User: The target is a methyltransferase domain-containing protein from a Candidatus Rokubacteria bacterium: MIGGEIQSVYFPGGDWAPAQREYWARALAPARGLPRRPRVLLVGLGGGTQIHLLRRAIERARITVVEHDPLVIRIAQDWFGLAAQDGLEILCADAAAAVRRLRLGRHRFDFIMDDISYAAPPADAIGLARGLARLLAPRGTIVLNQHQRPAAQAVAEAVTDLLPSVRLERVGRSVENVLVVARRWAR
The starting minibinder is: MYTLFIYATPDGARVLALTDEPLASDADLRAEAAAILRQAHDRLGLPRTNGIVTLLDQDSGERRTIRIR

In silico complex, binder last:
């Protein structure tokens, strides 16, 4: 059985309605209610579908993306419309290393999307989740994508001491996604 | 090792897909490309037209282009 899966889409003609029903858009639903110029961190680039969806919803979003594979970055830029965009920064780095550098620089984000840890060993996924939680701005929201409920539960448990509001949300396609959605409350 | 598939429609829509397995024959590559196009049509409503699939071998950097009808 051939098992290739579509990872990303790009619609240069501007009709993104087909993507709005897919995982990429559903995972971004918790980003509703962000300020006009939010800082957004995406961990994992793919072909950049979520960047396009975010920019269509929040034109002035300031987006930082972490992607370790320079080939993936080149494909997104050359084929998926991500070259020369204002308010977009792509960091070619390992996710754990990027998180450490962002913490040292005292960067904070209004919205964080983790789309890589579902493929990592559990300890690495938990470590990344905790590092990302510490990068949240007051009232910030984080979404951590998992594929299996036990993994999502472990990640959720790992961040409950840092983030007071944590829930699981199922979003389904050919492959089930279980999202960990967590928020930092302002004082 | 992954093979990356970039499907492009005549109107410029793009799809990125990948496979976990090396595909050894032209028939396997064409079958995988056809499956990706079918998925793009069924999920995203992209037209079944003369699409172009570019295959990128992640390790070698080799490129191949397949026209699918």
């Amino acid at each position: 059985m051939i098992g290739g899966e579509i990872q990303s889409v790009y619609f240069p003609g501007g009709d993104w309605a087909p993507a709005q029903r897919e995982y990429w858009a559903r995972a971004l639903a918790p980003a509703r209610g962000l300020p006009r110029r939010p800082r957004v961190l995406l961990v994992g680039l793919g072909g950049g579908t979520q960047i396009h969806l975010l920019r269509r919803a929040i034109e002035r979003a300031r987006i930082t993306v972490v992607e370790h594979d320079p080939l993936v970055i080149r494909i997104a830029q050359d084929w998926f419309g991500l070259a020369a965009q204002d308010g977009l920064e792509i960091l070619c780095a390992d996710a754990a290393a990027a998180v450490r550098r962002l913490r040292l620089g005292r960067h904070r984000f209004d919205f964080i999307m983790d789309d890589i840890s579902y493929a990592a060993p559990p300890a690495d996924a938990i470590g990344l989740a905790r590092g990302l939680a510490r990068l949240l701005a007051p009232r910030g929201t984080i979404v951590l994508n998992q594929h299996q409920r036990p993994a999502a539960q472990a990640v959720a448990e790992a961040v409950t001491d840092l983030l007071p509001s944590v829930r699981l949300e199922r979003v389904g396609r050919s492959v089930e996604n279980v999202l960990v959605v967590a928020r930092r409350w302002a004082r | 090792m992954y093979t990356l598939f970039i499907y492009a429609t005549p109107d410029g829509a793009r799809v990125l897909a990948l496979t976990d397995e090396p595909l050894a024959s032209d028939a396997d590559l064409r079958a995988e490309a056809a499956a990706i196009l079918r998925q793009a049509h069924d999920r995203l409503g992209l037209p079944r037209t003369n699409g172009i699939v570019t295959l990128l071998d992640q390790d070698s950097g080799e490129r191949r282009t397949i026209r699918i009808r």
How does it sit?

Model: All structures and outcomes here are computed predictions, not measurements. The binder's second strand pairs with the target's backbone at Glu5, Gln7, Ser8 and Tyr10. Binder Leu4, Ile6 and Leu56 rest against a target helix carrying Leu71, Ile75, Trp79 and Phe80. From the binder's helix, Arg43 forms a salt bridge with target Glu22, and Leu44 lies against target Val9 and Pro18.

User: What does A17M+D28N do to the bound state?

Model: It is predicted to be destabilised, so the start remains the running best. Ala17 only grazes the target, whereas Met17 presses against target Gly4 and Glu5. Binder Leu18 and Glu32 lose hydrogen bonds to those same residues, which suggests crowding. Position 28 makes no lasting contact either way.

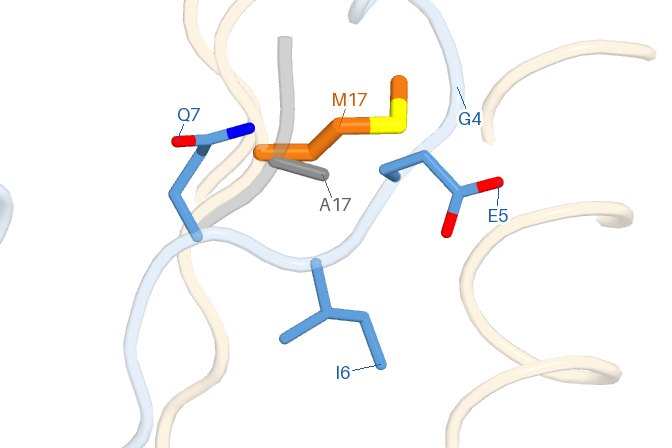
A17M beside target Gly4, Glu5, Ile6 and Gln7, with the old side chain gray, the new one orange and target residues blue. Dashes in these pictures mark polar contacts in a single prediction; the text goes by what most predictions agree on, which may be fewer bonds.

User: Is binding diminished by L18F+L56I?

Model: No, predicted binding is enhanced, and both edits carry forward. Phe18 keeps Leu18's contact with target Gln7 but loses the backbone bond to Glu5. Ile56 adds target Leu71 to the Ile75 contact Leu56 had. Fuller hydrophobic cover of that helix may help, though neither edit is tested alone.

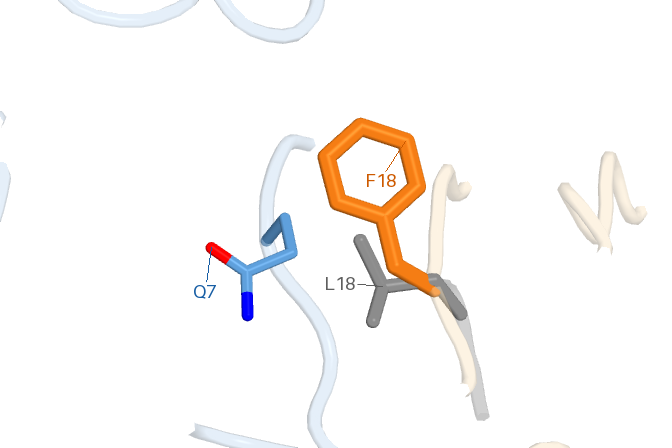
L18F beside target Gln7.

User: Does I6V+F18Q+R43A outperform the running best?

Model: No, it is predicted to underperform badly. The shorter Val6 no longer reaches target Ile75, and Ala43 gives up salt bridges to target Glu5 and Glu22. These losses plausibly outweigh the backbone bond to target Glu5 that returns with Gln18.

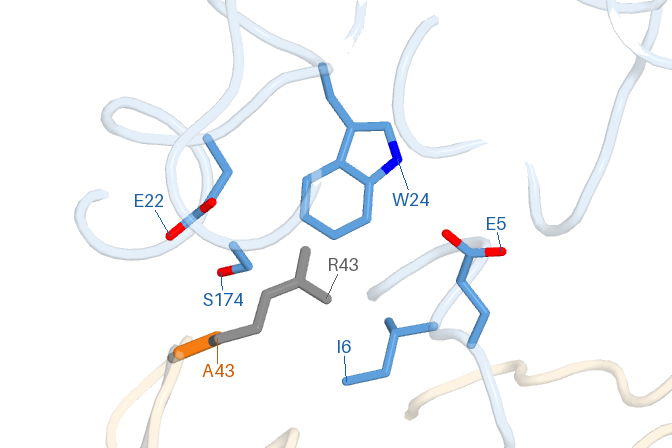
R43A with target Glu5, Ile6, Glu22, Trp24 and Ser174.

User: How does A8E+D11S stack up?

Model: Ahead in the prediction, making it the running best. Glu8 just brushes target Trp79, where Ala8 had no stable contact, and position 11 has none before or after. Binder Arg43 gains packing against target Glu22, but the contacts do not really explain the improvement.

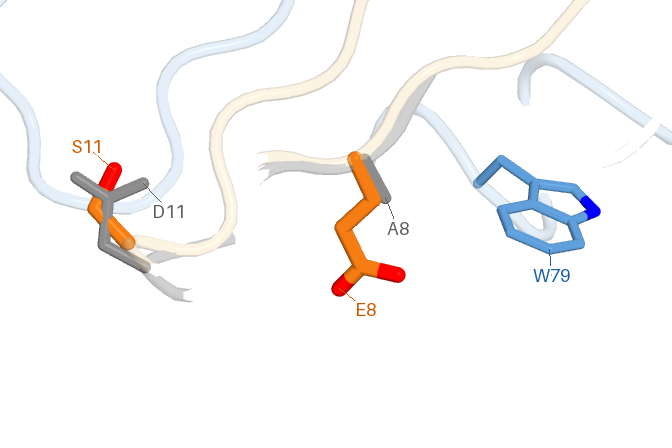
A8E+D11S with target Trp79.

User: How would you characterise the impact of R14M+T54L+Q58L on the bound state?

Model: It is strongly destabilised in the model. Met14 keeps the strand pairing and aromatic contacts but lacks Arg14's hydrogen bond to the backbone of target Trp79. Leu58 likewise loses Gln58's bond to target Asp69, while Leu54 touches Trp79 as Thr54 does. Removing two polar anchors is a likely cost.

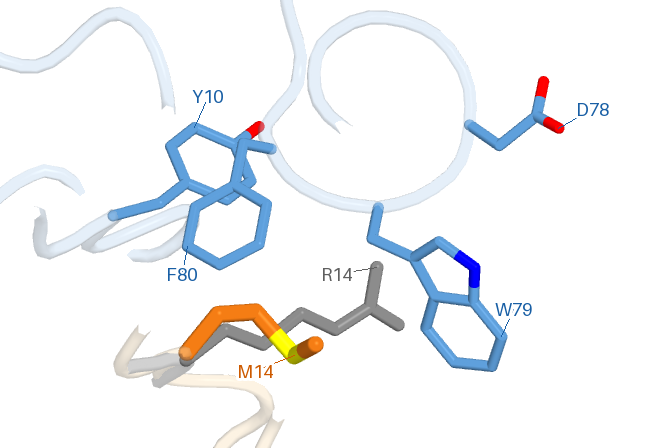
R14M with target Tyr10, Asp78, Trp79 and Phe80.

User: Does A13W+V15A diminish binding?

Model: Yes, the prediction is weaker binding. Trp13 still meets target Phe11, and Ala15 still meets target Ile6. The binder makes new contacts with both elsewhere, but its Leu16 stops packing against target Ser8 and its Leu44 leaves target Pro18. The changed sizes may shift the fit.

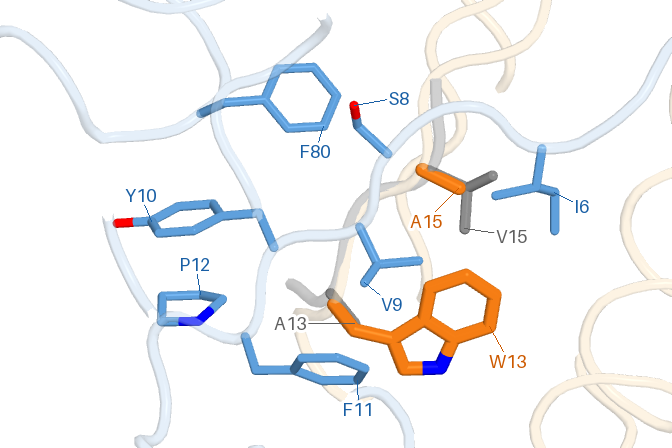
A13W+V15A with target Ile6, Val9, Tyr10 and Phe11.

User: Does L4I+L44K outperform the running best?

Model: No, it is expected to fall far short. Ile4 adds target Leu71 to its Ile75 contact. Lys44 leaves target Pro18, reaches Ile6 and Trp24, and takes over the Glu22 salt bridge from binder Arg43. Placing a charge among hydrophobic residues is probably costly, and binder Gln58 also loses its bond to target Asp69.

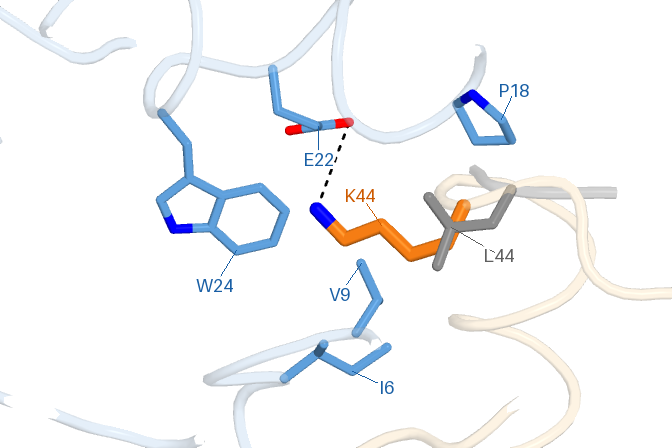
L44K with target Ile6, Val9, Pro18, Glu22 and Trp24.

User: Where does R43W+L44F+D57G stand against the running best?

Model: Roughly level in predicted binding, and it is not kept. Trp43 trades the salt bridge for contact with target Ile6, Ser174 and Val175. Phe44 retains target Val9 and Pro18 and adds Ile6, Phe11 and Trp24. Position 57 remains peripheral. Broader nonpolar contact may offset the lost charge pair.

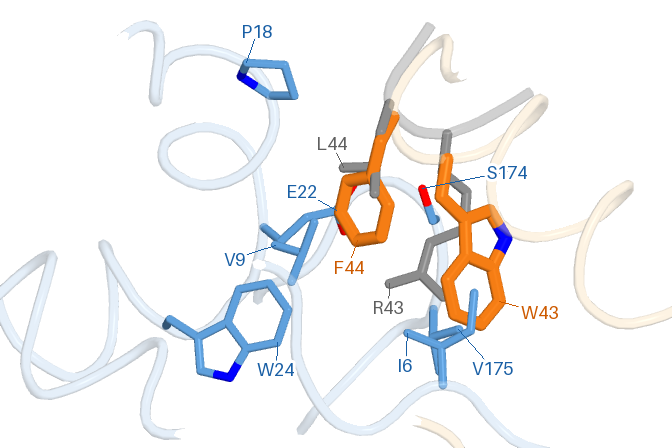
R43W+L44F with target Ile6, Val9, Pro18, Glu22, Trp24, Ser174 and Val175.

User: What is the impact of A13F+R43S+L44V on the bound state?

Model: A large predicted destabilisation. Ser43 cannot keep the bridge to target Glu22, and Val44 trades target Val9 and Glu22 for Phe11. Phe13 picks up Val9, but that apparently cannot make up for shrinking both helix residues.

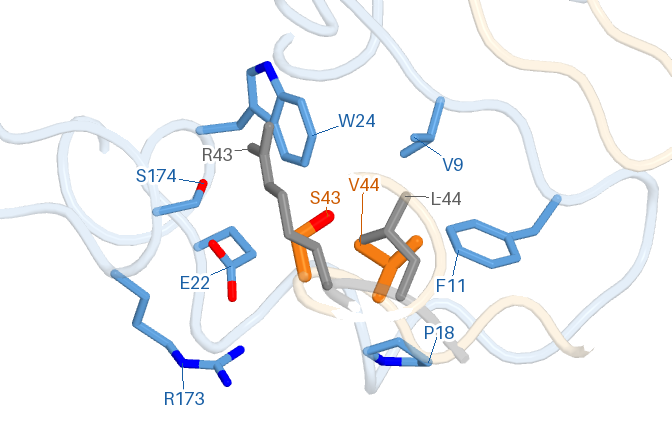
R43S+L44V with target Val9, Phe11, Pro18, Glu22 and Trp24.

User: Is binding diminished with R14H+F18Q+Q58R?

Model: Yes, according to the prediction. His14 loses the hydrogen bond to target Trp79. Gln18 swaps packing against target Gln7 for a backbone bond to Glu5, and binder Leu4 leaves target Ile75. Arg58 turns the hydrogen bond with target Asp69 into a salt bridge, which seems insufficient compensation.

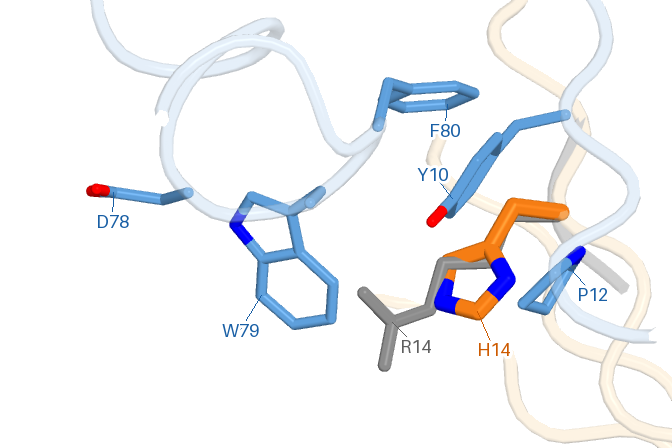
R14H with target Tyr10, Pro12, Asp78, Trp79 and Phe80.

User: Does L16W+I36F outperform the running best?

Model: No, its predicted binding is much worse. Trp16 keeps the strand pairing and extends to target Gly46, Gly47 and Val72, while Phe36 leans on target Ile6, which Ile36 only skims. Binder Leu44 loses target Pro18 and Glu22, so the extra bulk may push the binder out of position.

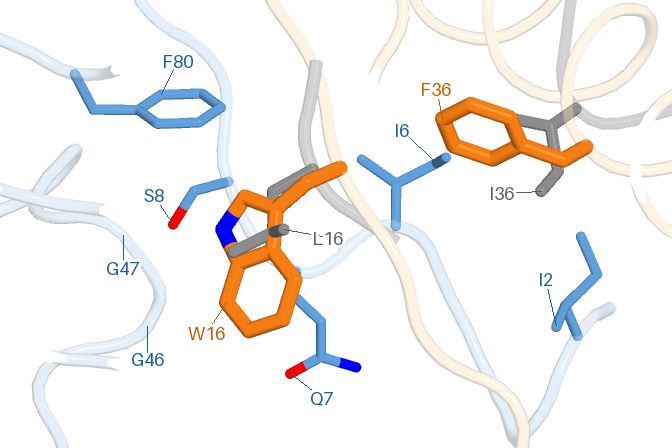
L16W+I36F with target Ile6, Gln7, Ser8, Gly46, Gly47 and Phe80.

User: How does R14Y+I36D stack up?

Model: Far behind, as modelled. Tyr14 adds contact with target Pro12 but, like methionine and histidine, loses the bond to Trp79. Asp36 hardly touches the target, yet puts a negative charge near its Glu5 and hydrophobic Ile6. Either edit could be responsible.

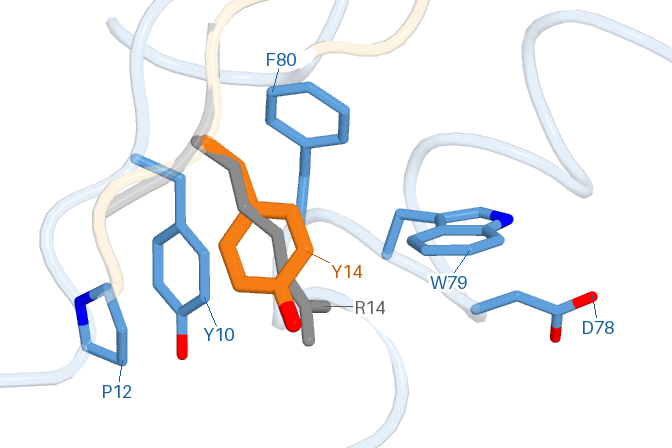
R14Y with target Tyr10, Pro12, Asp78, Trp79 and Phe80.

User: How does L4F+F18L+I66F affect the bound state?

Model: It is predicted to be stabilised, and this becomes the running best. Leu4 touches only target Ile75, whereas Phe4 spans Leu71, Val72 and Ile75. The restored Leu18 keeps target Gln7 and forms a backbone bond to Gly4. Position 66 has no persistent target contact. The ring's wider coverage is a plausible contributor, though not isolated.

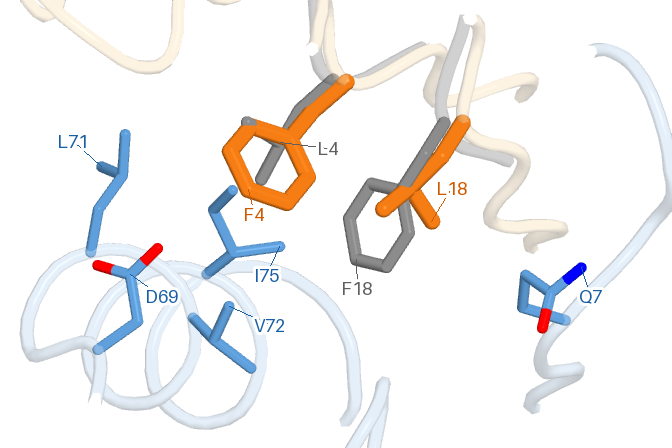
L4F+F18L with target Gln7, Asp69, Leu71, Val72 and Ile75.

User: Is binding diminished by E8F+Q39R?

Model: Yes, it is computed to weaken. Arg39 gains a salt bridge with target Glu5 but loses Gln39's hydrogen bond to the backbone of Ile6. Phe8 settles against target Trp79 while binder Arg14 stops packing there, suggesting that the new ring displaces a useful contact.

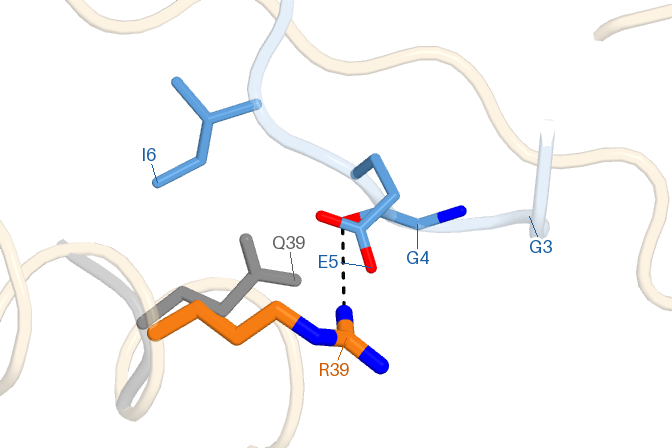
Q39R with target Gly3, Gly4, Glu5 and Ile6.

User: Does D20N+R38A outperform the running best?

Model: No, they are predicted to perform alike, so the running best stays. Asp20 only skirts target Gly3, and Asn20 holds no contact. Position 38 holds none either way, so both positions look peripheral.

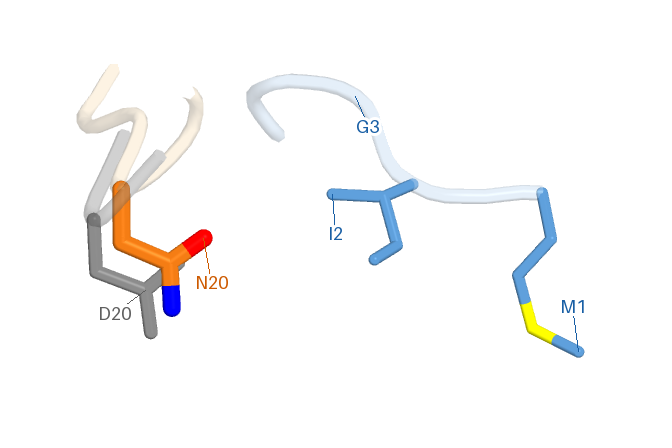
D20N with target Met1, Ile2 and Gly3.

User: Which design is best overall?

Model: The one carrying L4F+A8E+D11S+L56I+I66F, with position 18 back at leucine. Its predicted binding is far better than the start's, and its interface is modelled with confidence.
Its sequence is: MYTFFIYETPSGARVLALTDEPLASDADLRAEAAAILRQAHDRLGLPRTNGIVTLIDQDSGERRTFRIR

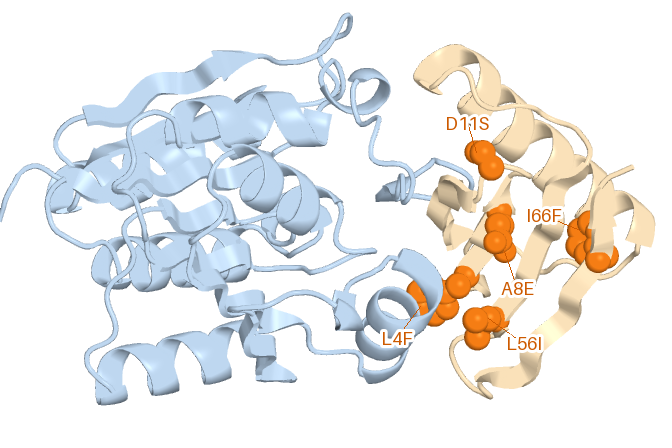
The final complex, with the target pale blue, the binder pale orange and side chains that differ from the start as orange spheres.

User: What does this target want from a binder?

Model: The predictions favor backbone pairing through binder Arg14, Leu16 and Leu18, alongside hydrophobic cover of the target helix from Phe4, Ile6 and Ile56. They favor arginine at 14, which both packs against target aromatics and bonds to Trp79's backbone. Binder Gln39 and Gln58 supply hydrogen bonds to the target's N-terminal backbone and Asp69. Binder Arg43 and Leu44 suit the patch around target Glu22, Val9 and Pro18, although an aromatic pair fares similarly.

Because the edits come in groups, the cautions are inferences. The predictions argue against replacing Arg14, small side chains at 43 and 44, lysine at 44, aspartate at 36, and extra bulk at 13, 16 or 17. Added contacts are a poor guide when existing ones are lost to make room.